# Mutating a minibinder against a DsbD N-terminal domain protein

The target was a Muribaculaceae protein containing the N-terminal domain of the thiol:disulfide interchange protein DsbD.

Target sequence: MIMRKYLYALVMCVCGILPCLGQDDAPIRWQVSVKMTSATQGVAVFKARIAPGWHLYGFNLPAGGPKSTEIDMSQSIGIRFTATLKPDRTPVKVHDSMFDLDLSWWDSDIAFRRPFVVTDAAKAVLKGKISYMGCNDETCSPPKTQSFDKKIGK

Starting binder, 89 residues: NDDEFIEKLLIEGFKKLKDPDNSIEIQLDAMEKLIEYFGGKPLKEKKYELEKVFKNKKNKKEYKEALKEFMRIFMRAVVELYEEKQKKQ

The target's site consisted mostly of loops: G64 to K67, M98 and F99, and a stretch running from M133 to P143, followed by strand residues K144 and T145. It mixed nonpolar side chains with charges and backbone groups, and the binder faced it with helices 1 and 4. Every structure and effect on binding described here came from computation rather than experiment.

## Round 1: D2E + R76V

The D2E + R76V variant was predicted to gain affinity and became the baseline. Binder position 2 made no lasting contact either way. On helix 4, R76 had touched target F99 and hydrogen-bonded to the G64 backbone; valine kept only the nonpolar F99 contact. The binder shifted, bringing its K68 against target S97 and its E83 into a salt bridge with target K67, which may explain the gain.

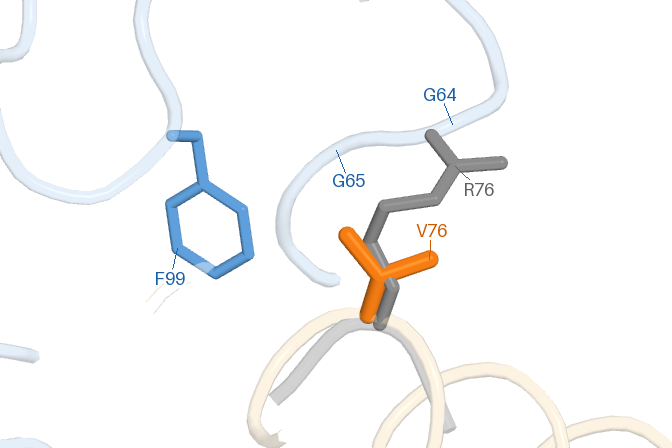
R76V near target G64, G65 and F99, with the old side chain gray, the new one orange and target residues blue. Dashes in these pictures mark polar contacts in a single prediction; the text counts only contacts that most of the models share.

## Round 2: E7K + I11K

In the model, E7K + I11K left the binder far worse at binding, with no reliable placement. On helix 1, E7 had hydrogen-bonded to target S141 and paired with target K144, while I11 lay against target W54 and T139. The lysines reversed one charge and added another at a nonpolar position; either could have been responsible.

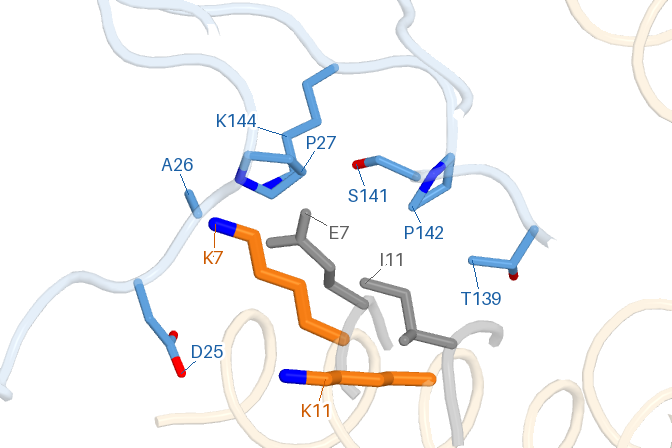
E7K + I11K laid onto the earlier pose, near target T139, S141, P142 and K144.

## Round 3: L10K + I11E

The binder next received L10K + I11E, and predicted binding declined sharply. L10 had rested on target C140, S141 and P142, but neither new side chain held a contact. The binder moved, and its E7 and F14 also lost contacts with that loop, suggesting that this face of helix 1 tolerated charge poorly.

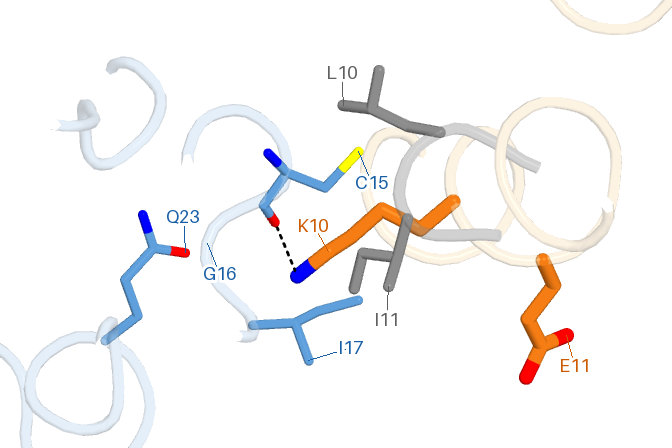
L10K + I11E with the old binder laid onto the new pose, near target C15, G16, I17 and Q23.

## Round 4: E7R + K68H

For E7R + K68H, predicted binding moved in neither direction appreciably, and the baseline stayed. Arginine gave up target S141, P142 and K144 but found a salt bridge with target D25, while histidine hydrogen-bonded to the target's S97 backbone. These new partners may have offset the losses, so E7 was apparently replaceable in this setting.

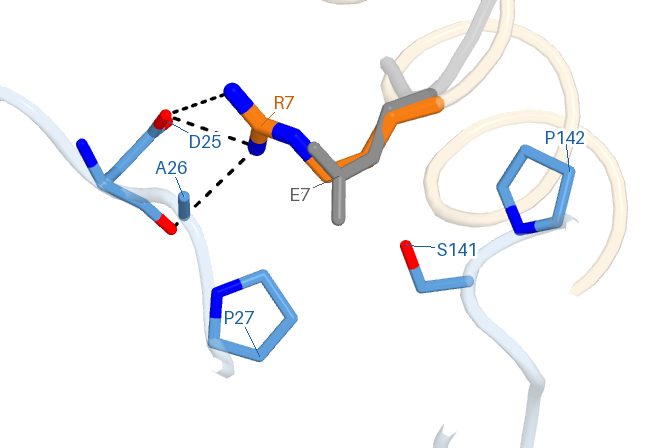
E7R with the old binder laid onto the new pose, near target D25, A26, P27, S141 and P142.

## Round 5: E7M + E83S

Much weaker binding was computed for E7M + E83S, and the binder could not be placed with confidence. The mutations removed the acids that had paired with target K144 and K67. Losing a salt bridge on each helix at once plausibly loosened the whole interface.

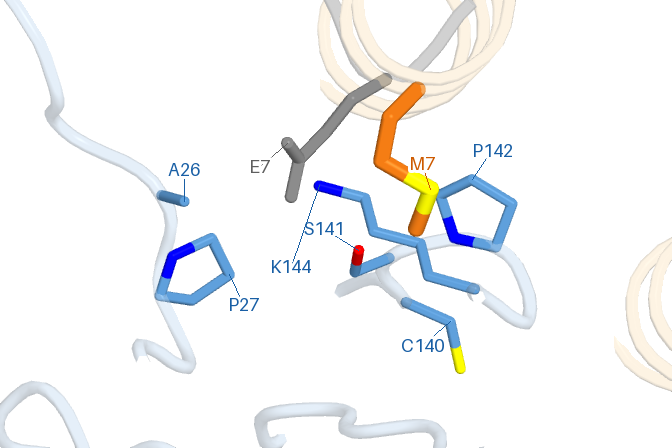
E7M laid onto the earlier pose, near target S141, P142 and K144.

## Round 6: L10F + K68L

The L10F + K68L variant was predicted to gain a great deal of affinity and became the baseline. Phenylalanine met the same target residues as leucine, C140 to P142, but its broad ring may have covered them better. L68 exchanged target S97 for a glancing contact with M98.

Binder I11, F14 and K15 also gained contacts with target S141, C140 and E138 respectively, while V76 and V79 lost target F99 and M133. Helix 1 seemed to sit more closely on its loop, though neither mutation was tested alone.

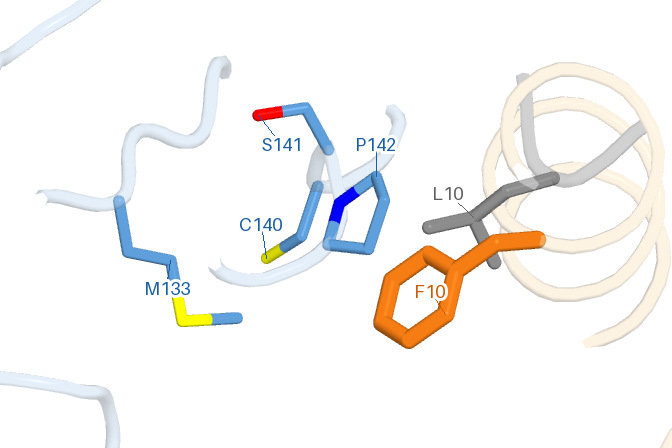
L10F beside target M133, C140, S141 and P142.

## Round 7: E7M + V79K

E7M + V79K appeared to make the modelled binder far worse at binding, and its position became uncertain. Methionine could not keep the salt bridge to target K144. Binder V79 had sat against target P66 and K67, so a lysine there may have added repulsion between positive charges.

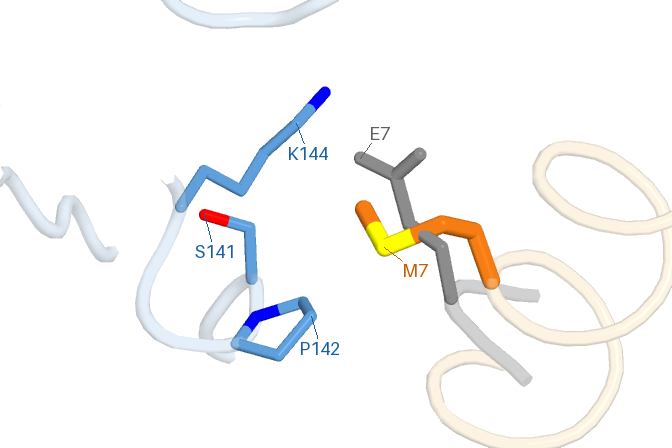
E7M laid onto the earlier pose, beside target S141, P142 and K144.

## Round 8: I11V + F14L

With I11V + F14L, the predicted outcome was a steep decline, without a dependable bound structure. I11 had touched target S141 and made a backbone hydrogen bond with T139, while F14 spanned target M98, T139 and C140. Both replacements were nonpolar but smaller, suggesting that size and shape mattered as well as hydrophobicity.

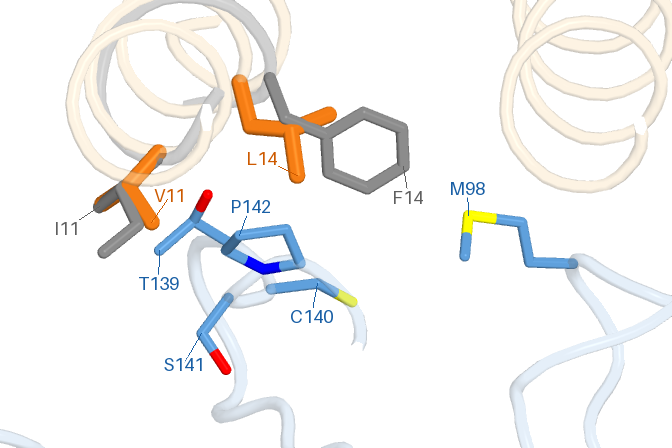
I11V + F14L laid onto the earlier pose, near target M98 and T139 to P142.

## Round 9: L68W + V78Y

For L68W + V78Y, predicted binding went sharply downward. Tryptophan leaned more fully on target M98, and tyrosine reached target P142 as well as P143. However, binder F14 lost target C140, and K15 lost its salt bridge to target E138. Extra bulk on helix 4 may have disturbed the seating of helix 1.

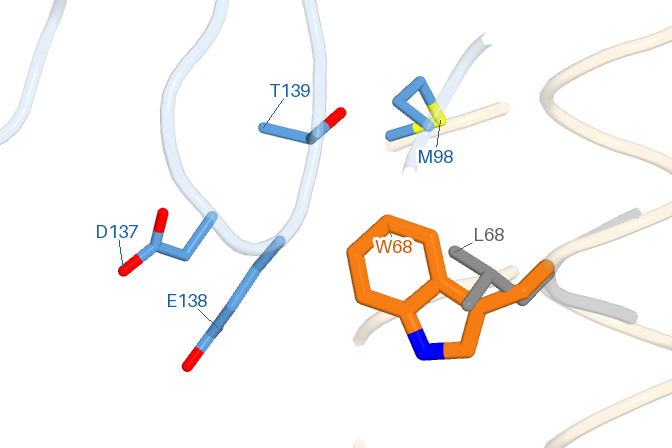
L68W with the old binder laid onto the new pose, near target M98, D137, E138 and T139.

## Round 10: I11E + Y82E

The computation gave much weaker binding for I11E + Y82E, with no trustworthy placement. Y82 had nestled among target K67, P143 and K144, hydrogen-bonding to S131, T145 and the K144 backbone. Glutamate removed that ring, but I11E also put a charge against the target loop, as in round 3, so the cause remained ambiguous.

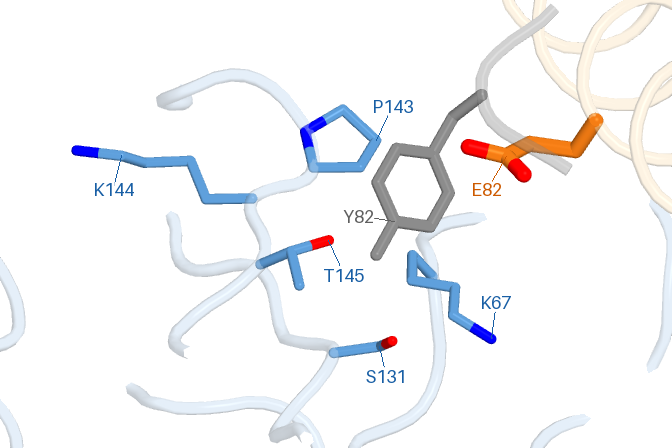
Y82E laid onto the earlier pose, near target K67, S131 and P143 to T145.

## Round 11: F10L + K18D

The F10L + K18D variant was predicted to lose much of its affinity and had no well-defined binding position. Leucine removed the ring from target C140 to P142. Binder K18 had hydrogen-bonded to the target's D137 backbone and touched E138, an acidic neighborhood likely to repel aspartate.

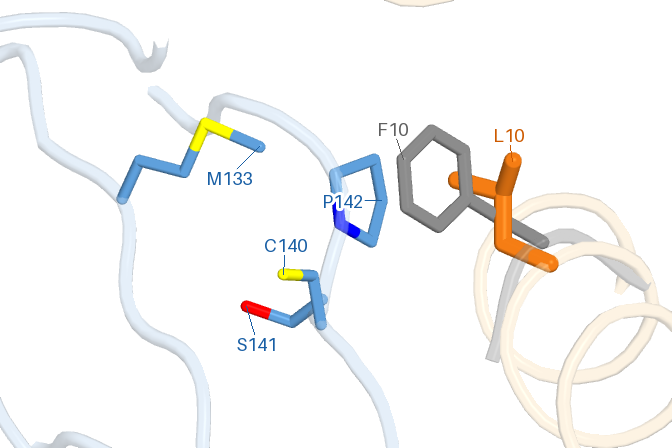
F10L laid onto the earlier pose, near target M133 and C140 to P142.

## Round 12: F10L + E83D

In the model, F10L + E83D left binding far worse. L10 still met target C140 to P142, and D83 kept the salt bridge to target K67. Yet binder I11 lost target S141, F14 lost C140, and K15 lost its bridge to E138. This largely reversed the contact changes of round 6, hinting that F10 helped seat its neighbors.

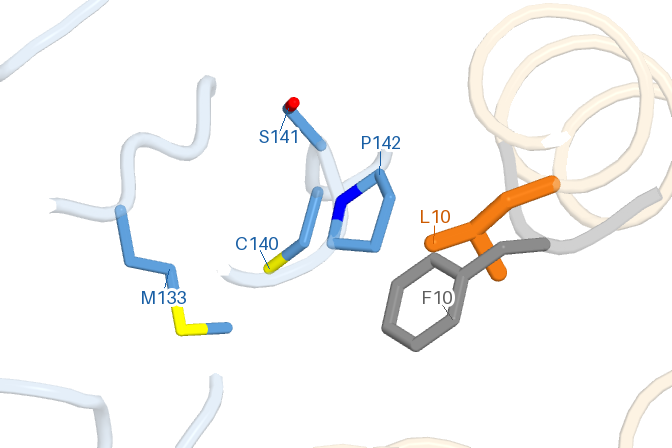
F10L beside target M133, C140, S141 and P142.

## Round 13: E7K + F10L

The mutations E7K + F10L brought a large predicted decline, and no convincing complex emerged. Binder E7 and F10 had both touched target P142. Shrinking one while giving the other the same charge as target K144 probably undermined that shared patch.

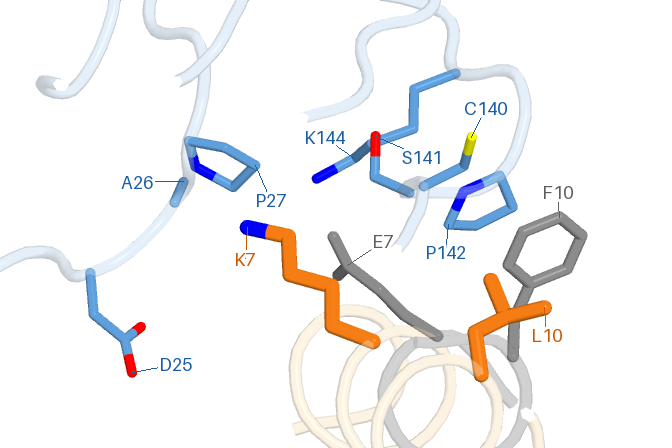
E7K + F10L laid onto the earlier pose, near target D25, C140 to P142 and K144.

## Round 14: L68K + R72K

For L68K + R72K, predicted binding stayed about level, and the baseline was retained. K68 touched target M98 and hydrogen-bonded to the S97 backbone, while position 72 traded target M98 for F99. Helix 4 shed some other contacts without evident cost. L68 thus looked dispensable, which pointed indirectly to F10 in round 6.

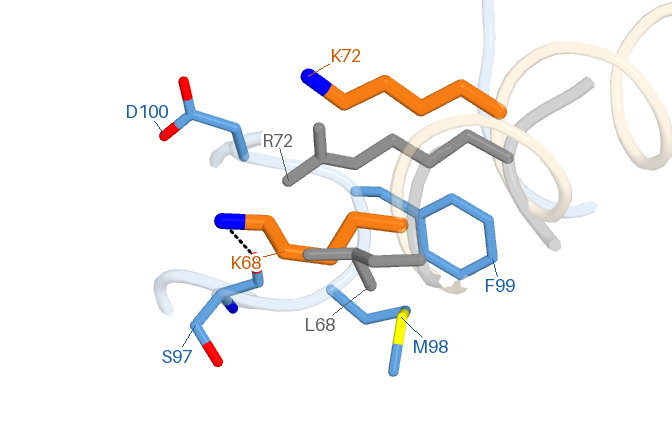
L68K + R72K beside target S97, M98, F99 and D100.

## Round 15: Y82D + Q89D

Essentially unaltered binding was computed for Y82D + Q89D, so neither mutation was carried forward. Aspartate lost the tyrosine's hydrogen bonds but formed a salt bridge with target K67 and still touched P143. D89 grazed target K129, and binder Q86 gained contacts with target K129 and T145, perhaps compensating. Tolerance of an acid here made I11E the likelier culprit in round 10.

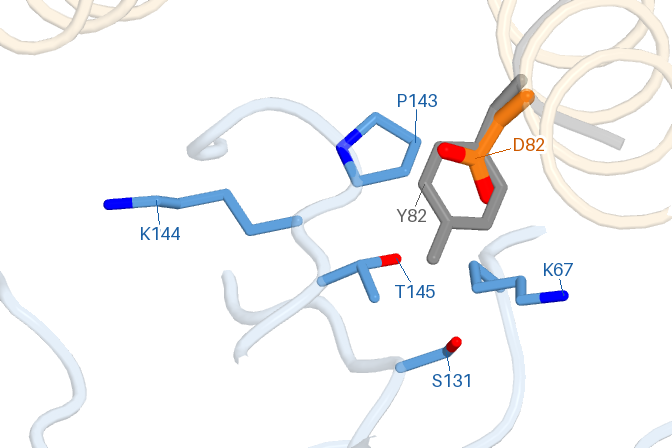
Y82D beside target K67, S131, P143, K144 and T145.

## Round 16: F14Y + Q89D

The F14Y + Q89D variant was predicted to suffer a large loss of affinity, and its placement was unreliable. Q89 had made no lasting contact, and Q89D had been tolerated in round 15. Suspicion therefore fell on the tyrosine's added hydroxyl, which may not have fitted among target M98, T139 and C140.

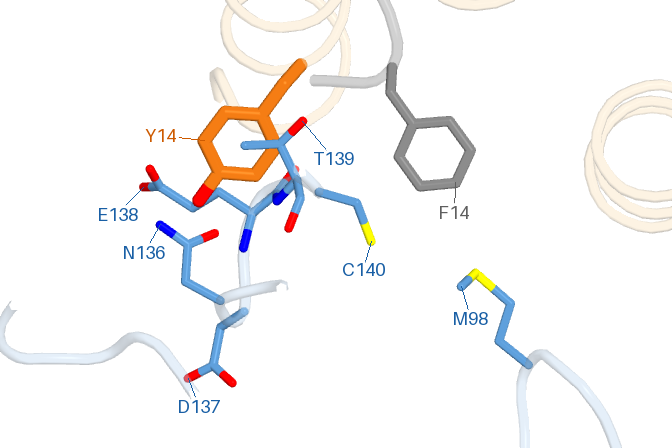
F14Y laid onto the earlier pose, near target M98 and N136 to C140.

## The resulting design: D2E + L10F + K68L + R76V

The best design was the round 6 baseline. It was predicted to bind far better than the start, through a confidently modelled interface.

Final sequence: NEDEFIEKLFIEGFKKLKDPDNSIEIQLDAMEKLIEYFGGKPLKEKKYELEKVFKNKKNKKEYKEALLEFMRIFMVAVVELYEEKQKKQ

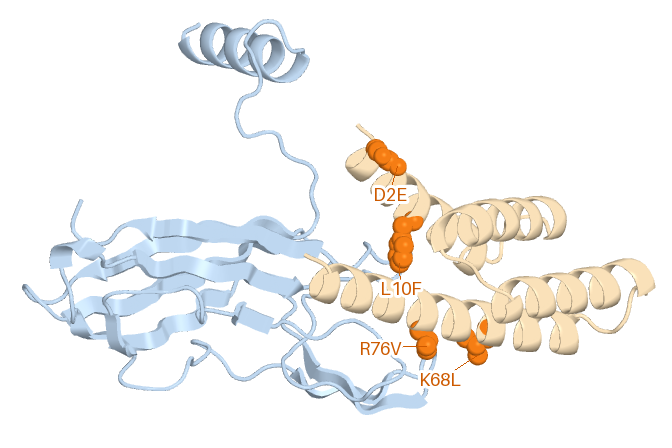
The whole final complex, with the target pale blue, the binder pale orange and the side chains changed from the start as orange spheres.

## What the predictions favored

The predictions favored a closely fitted nonpolar face on helix 1 against the target's T139 to P142 stretch, with phenylalanine at binder positions 10 and 14 and isoleucine at 11. Complementary charges flanked it: binder E7 by target K144, and binder K15 and K18 by target E138.

On helix 4, the favored design placed nonpolar M75, V76, V78 and V79 against target G64, P66, F99 and P143, and an acid at 83 beside target K67. Positions 68, 72 and 82 were more forgiving, accepting replacements that found other contacts, as did position 7 with arginine.

The changes to avoid were charge at binder positions 10, 11 or 79, smaller side chains at 10, 11 or 14, a hydroxyl at 14, an acid at 18, lysine or methionine at 7, and large aromatics at both 68 and 78. Because mutations always came in pairs, each of these single-position preferences remained an inference.